Designing a minibinder against a spider PDEase domain

The surface covered by the starting binder was a largely helical, hydrophobic stretch, edged with charged side chains, on a PDEase domain-containing protein from Araneus ventricosus. The binder, 73 residues long, met it mainly through its first and third helices.

The target sequence: MRHIVETGVDFRKKHIRNSLKALMMMACDLCSSWKRWDEHKNIIWSIYKEYFNQGDKEASFGITTPDHMLRTNAESIPKYQTSFLENVVMPVLQLLTKIFPQLKEILKTTQDNLECWKTYH

The starting binder: GILARLLELAMSGNEEELKEYVDEVYEELDEDDEDFKELIEDVIVFGRGLYNDLNLNPREQEIMIMMFEFHEQ

Each variant was made from the running best and compared with it. All structures and all effects of mutations came from computer prediction, and none was measured.

Introducing A to V at position 4 and F to I at position 70 had no real effect on predicted binding. In the first helix, V4 kept the backbone hydrogen bond to target Q102 and added one to E6, while loop residue 70 traded packing against target F84 for a faint touch on Y51. Neither mutation was kept.

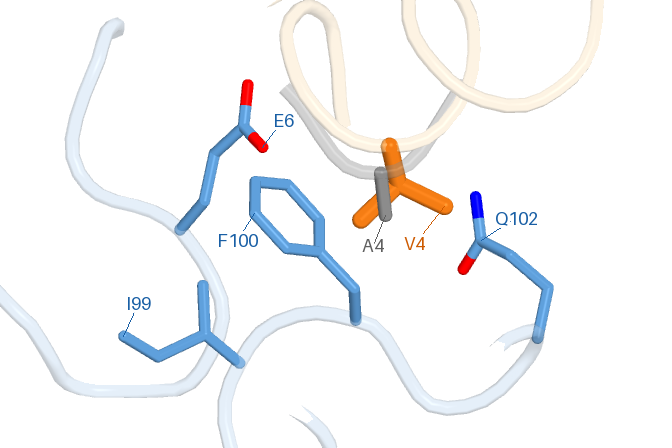
A to V at position 4 near target E6 and Q102, with the old side chain gray, the new one orange and target residues blue. Dashes in these pictures mark polar contacts in a single prediction; the text goes by what most predictions agree on, which may be fewer bonds.

The variant with L to K at position 3 and L to F at position 50 was predicted to lose affinity. L3 had rested against target E6 and F11, and L50, in the third helix, against W34 and I106. No reliable pose emerged, and either the new charge or the extra bulk could have been responsible.

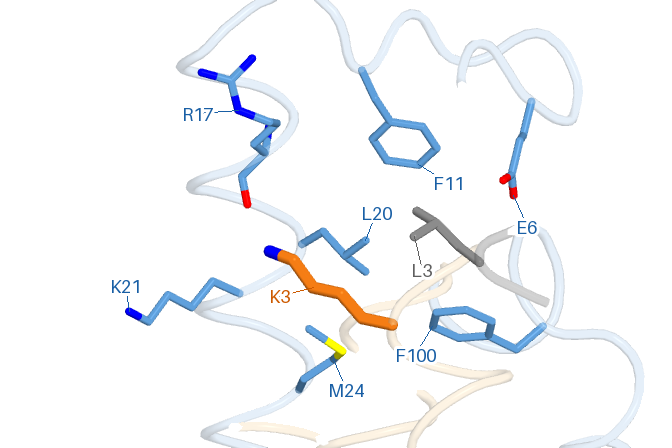
L to K at position 3, with target E6 and F11.

The binder was next altered by E to L at position 72, and its modelled grip stayed much as it was. The pose shifted, but neither side chain at this tail position made lasting contact with the target. The mutation was dropped.

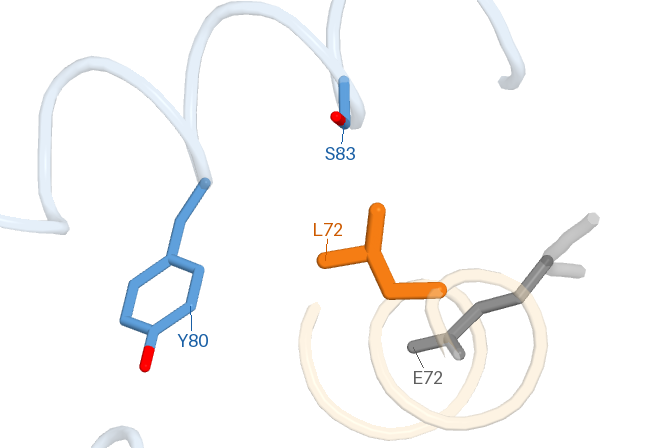
E to L at position 72, with target Y80 and S83.

With F to K at position 36, the predicted hold loosened. This third-helix ring had lain against target M1 and I4, and the lysine variant could not be placed with confidence. A charge probably suited that greasy spot poorly.

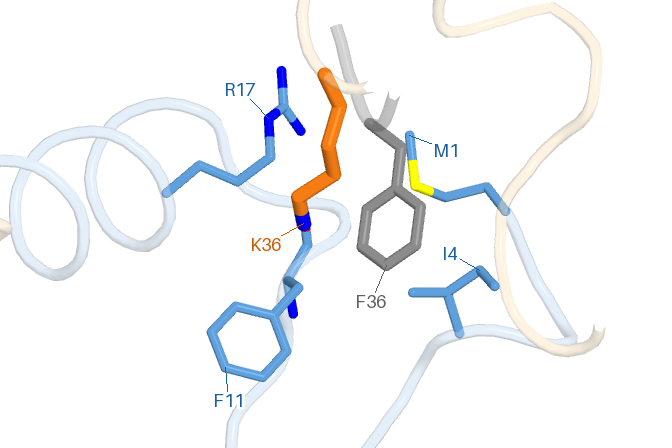
F to K at position 36, with target M1, I4 and F11.

Carrying F to Y at position 68, the design was predicted to be a stronger binder. The loop phenylalanine had found no stable partner, whereas tyrosine packed against target Y51, H68 and M69 and made a backbone hydrogen bond with Y51. Binder I63 also gained contacts with target D29, L30 and F84, suggesting that this end of the chain had settled more closely. This became the running best.

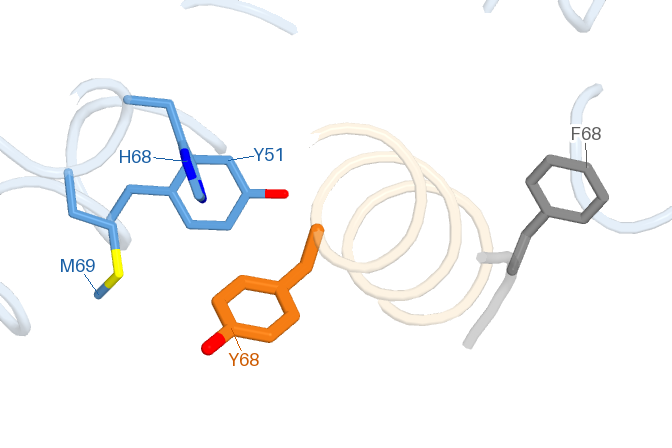
F to Y at position 68, with target Y51, H68 and M69.

Computed affinity following E to Y at position 8 and V to L at position 43 turned out far lower. E8 had only grazed target Q102, while V43 had nestled against M24 and F100. Leucine may have crowded that site, but with two mutations and no dependable pose, the cause stayed open.

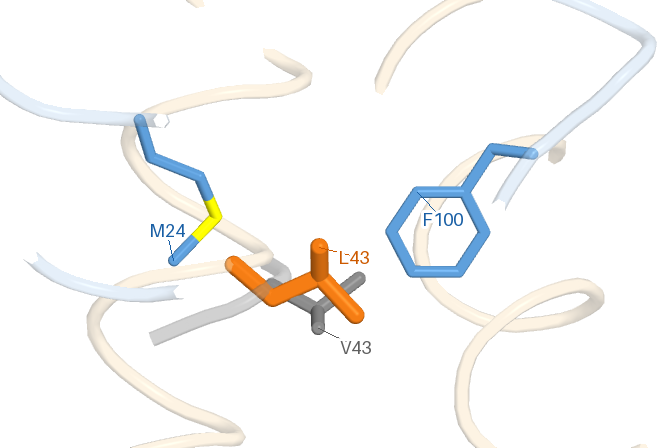
V to L at position 43, with target M24 and F100.

Introducing F to D at position 36 and V to A at position 43 severely impaired predicted binding, leaving no convincing pose. F36 had by then only brushed target H3 and F11, and V43 still sat against M24 and F100. Adding a charge and shrinking a hydrophobic contact were both plausible costs.

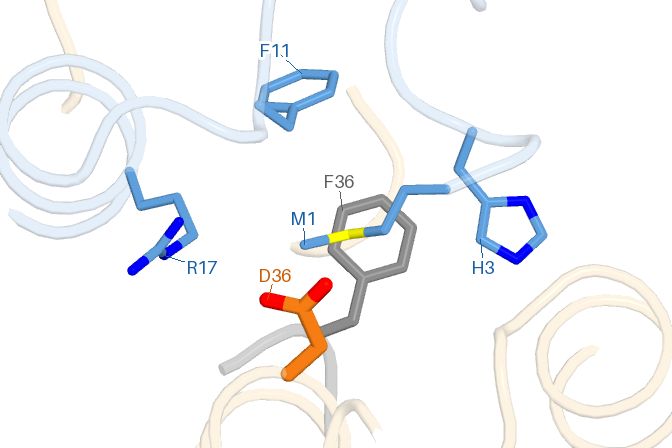
F to D at position 36, with target H3 and F11.

The variant with G to F at position 49 and M to R at position 67 was predicted to gain a great deal of affinity. Where glycine had offered nothing, F49 reached from the third helix onto target C28 and C31. In the fourth helix, R67 gave up methionine's packing against target I44, I47, Y48 and F84. The pose shifted: binder E60, E62 and I63 lost contacts, while D53 gained a hydrogen bond to target W34 and a salt bridge with K35. Neither mutation could be credited alone, and both entered the running best.

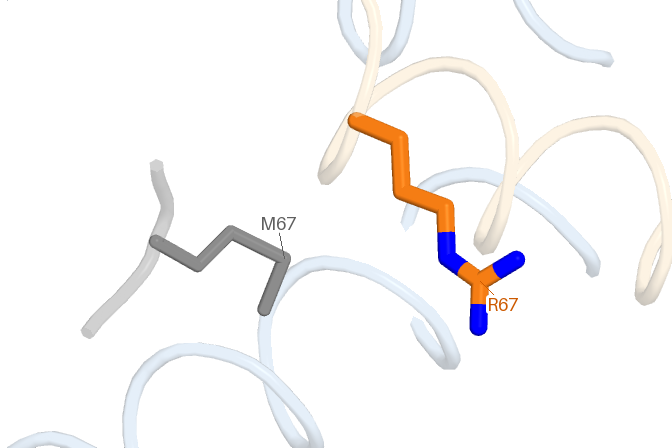
M to R at position 67, with no target residue close enough to draw.

The binder was then altered by F to K at position 46, which greatly loosened its modelled grip. The ring had covered target M24, A27, C28 and L103 from the middle of the third helix. No trustworthy pose remained, presumably because a charge was costly among such nonpolar neighbors.

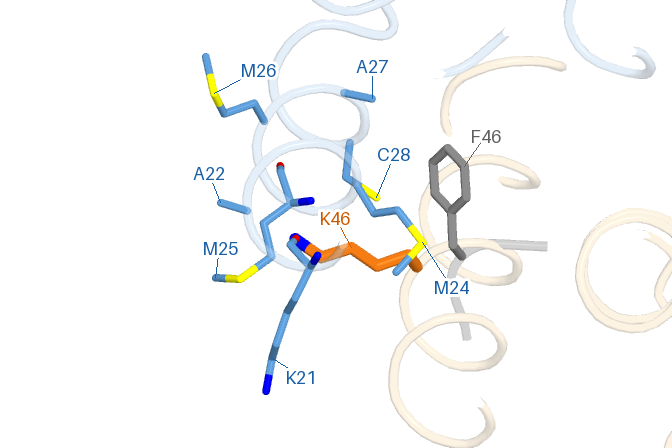
F to K at position 46, with target M24, A27 and C28.

With L to Q at position 39, the predicted hold weakened sharply, and the binder's placement became uncertain. This third-helix leucine had fitted against target F11, R17 and L20. Glutamine is similar in size, so its polarity was the likelier problem.

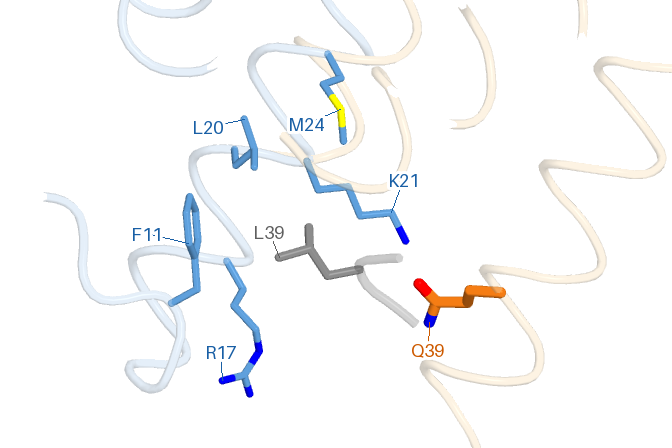
L to Q at position 39, with target F11, R17 and L20.

Carrying L to H at position 39 and E to Y at position 72, the design was expected to be a far weaker binder, and it found no reliable pose. E72 had held no lasting contact to lose. Suspicion therefore fell on replacing the leucine beside target F11 and L20 with another polar residue, though this was not tested alone.

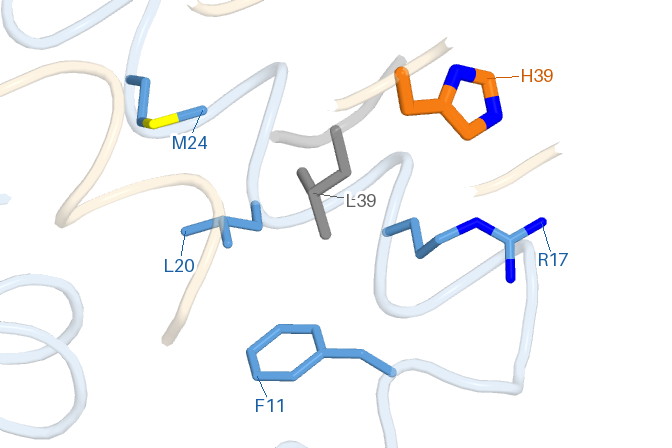
L to H at position 39, with target F11, R17 and L20.

Computed affinity following F to Y at both positions 36 and 46 turned out far lower. F36 had touched target I4, and F46 the patch around M24 and A27. Either added hydroxyl might have been buried without a partner, but the pose was too doubtful to say which.

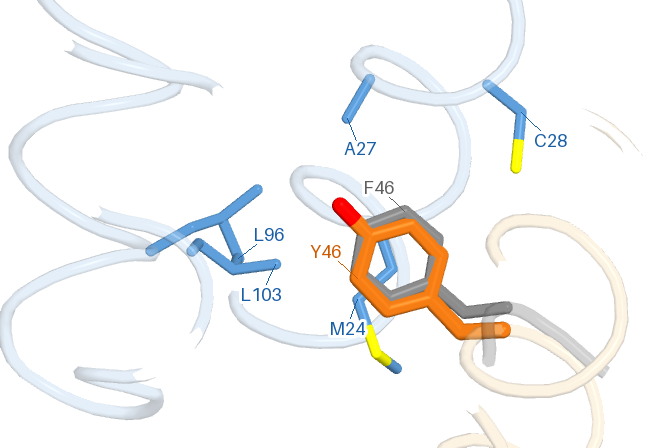
F to Y at position 46, with target M24, A27, C28 and L103.

Introducing A to S at position 4 and D to E at position 35 improved predicted binding. Serine kept the backbone hydrogen bond to target Q102 and added another bond to it, as a small hydroxyl side chain can, plus a backbone bond to E6. The longer E35, in the third helix, preserved the packing and salt bridge with target R17. The pair joined the running best, their separate shares unknown.

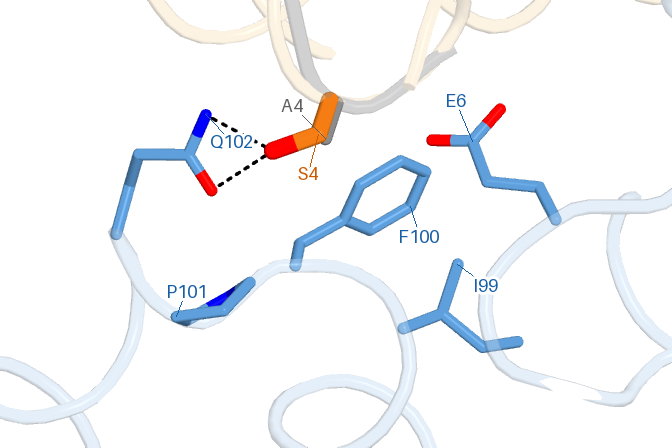
A to S at position 4, with target E6 and Q102.

The variant with V to W at position 43 was predicted to lose much of its affinity. Valine had fitted against target M24 and F100, whereas tryptophan yielded no credible pose. The large ring probably had no room there.

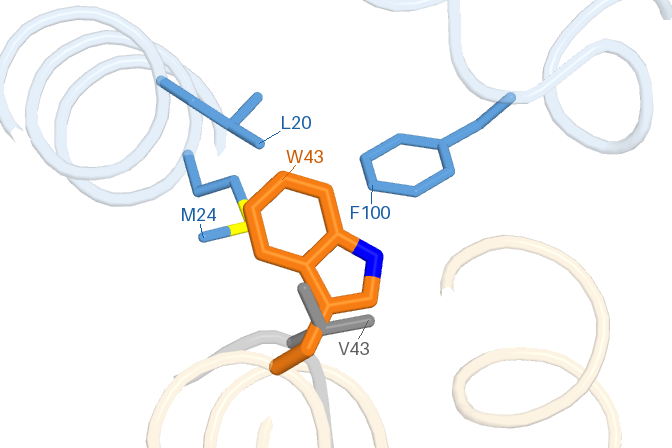
V to W at position 43, with target L20, M24 and F100.

The binder was altered by E to Q at position 35 and F to M at position 36, leaving its modelled grip about the same. Q35 lost the salt bridge but still leaned on target R17, and M36 packed against target M1 and I4 instead of I4 and F11. This edge seemed tolerant of conservative swaps, but neither was kept.

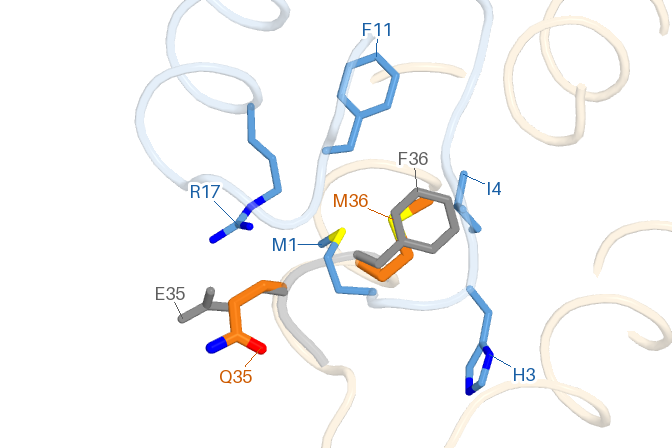
F to M at position 36 and E to Q at position 35, with target M1, I4, F11 and R17.

With E to D at position 72, the predicted hold was essentially unchanged. The previously unengaged tail now grazed target K21, and binder H71 made a backbone hydrogen bond to it. These peripheral contacts apparently added little, and the running best stood.

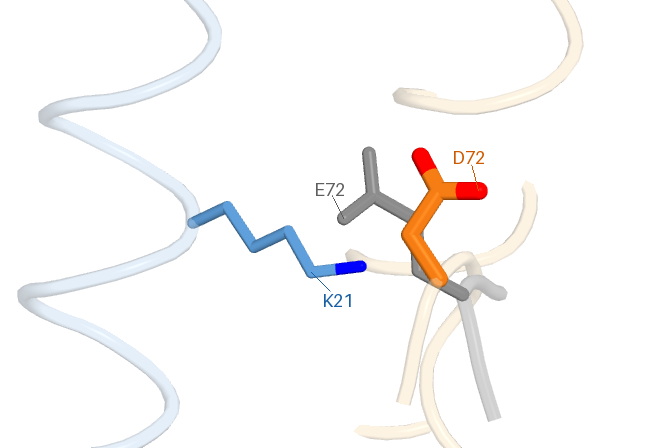
E to D at position 72, with target K21.

Carrying F to M at position 49, the design was expected to be a far weaker binder. Methionine still reached target C28 but no longer C31. A flexible chain seemed a poor substitute for a broad ring spanning both cysteines.

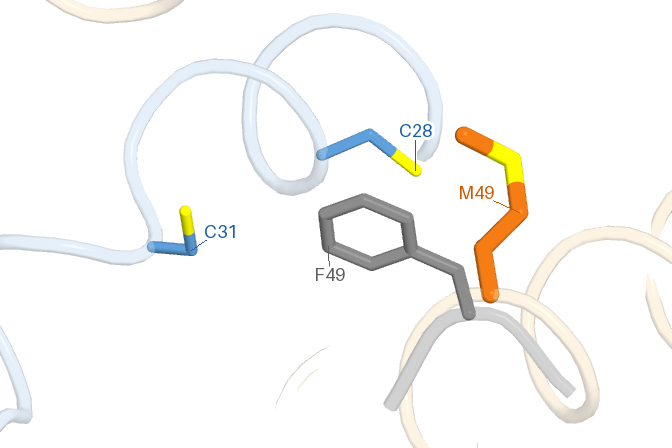
F to M at position 49, with target C28 and C31.

Computed affinity following D to W at position 53 and H to E at position 71 turned out lower. W53 packed against target C31, W34 and K35 but gave up aspartate's hydrogen bonds and salt bridge, while position 71 stayed unengaged. Despite some new contacts elsewhere, binder L7 and M11 left target L103, and L50 left I106. Bulk apparently did not repay these losses.

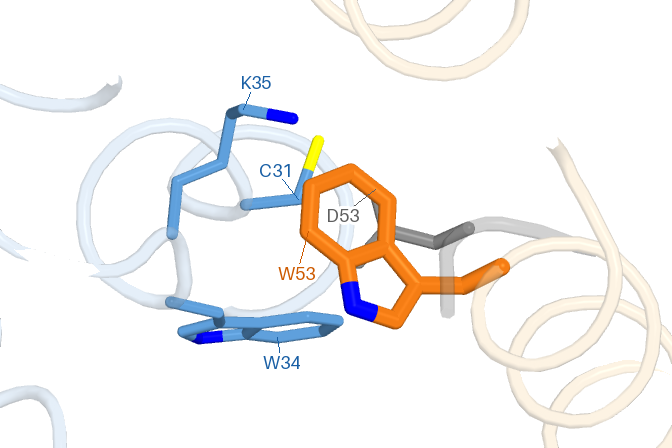
D to W at position 53, with target C31, W34 and K35.

Introducing F to K at position 49 severely impaired predicted binding. The ring's cover over target C28 and C31 was removed, and no dependable pose remained. As with methionine, a flexible chain seemed inadequate, and this one also brought a charge.

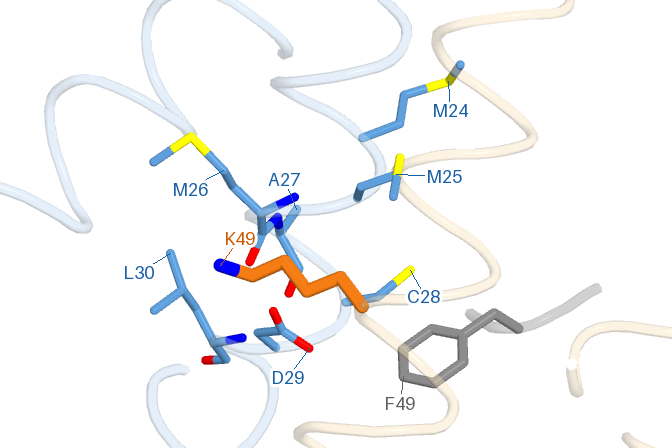
F to K at position 49, with target M24, A27 and C28.

The best design overall carried S4, E35, F49, R67 and Y68. It was predicted to bind far better than the start, with a confidently modelled interface.

Its sequence: GILSRLLELAMSGNEEELKEYVDEVYEELDEDDEEFKELIEDVIVFGRFLYNDLNLNPREQEIMIMRYEFHEQ

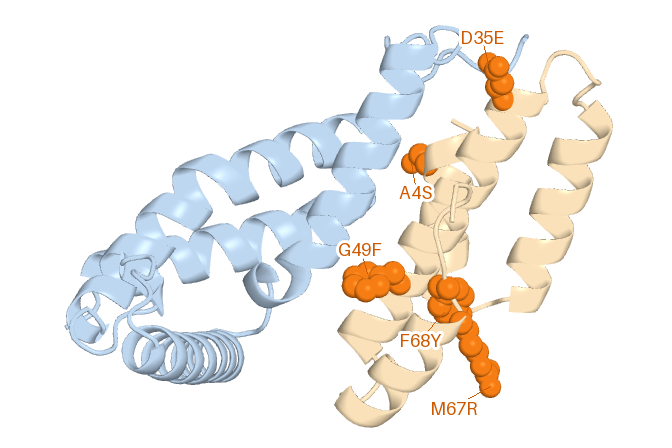
The final complex, with the target pale blue, the binder pale orange and side chains differing from the start as orange spheres.

So what did this target want? The predictions favored a hydrophobic stripe along the binder's third helix: leucine at 39 against target F11 and L20, compact valine at 43 against M24 and F100, and phenylalanines at 46 and 49 over M24, A27, C28 and C31. Binder L3, L7, M11 and L50 extended that cover, and position 36 accepted phenylalanine or methionine.

At the rim, the favored design paired binder E28, E35, D42 and D53 with target R2, R17, K21 and K35, respectively, though the bridge at 35 appeared dispensable. A small serine at 4 hydrogen-bonded to target Q102. The tail offered less: swaps at 72 alone changed little, and Y68 had no steady contact in the final model. The predictions argued against charged or polar residues in the stripe, a bulky residue at 43, and giving up the ring at 49.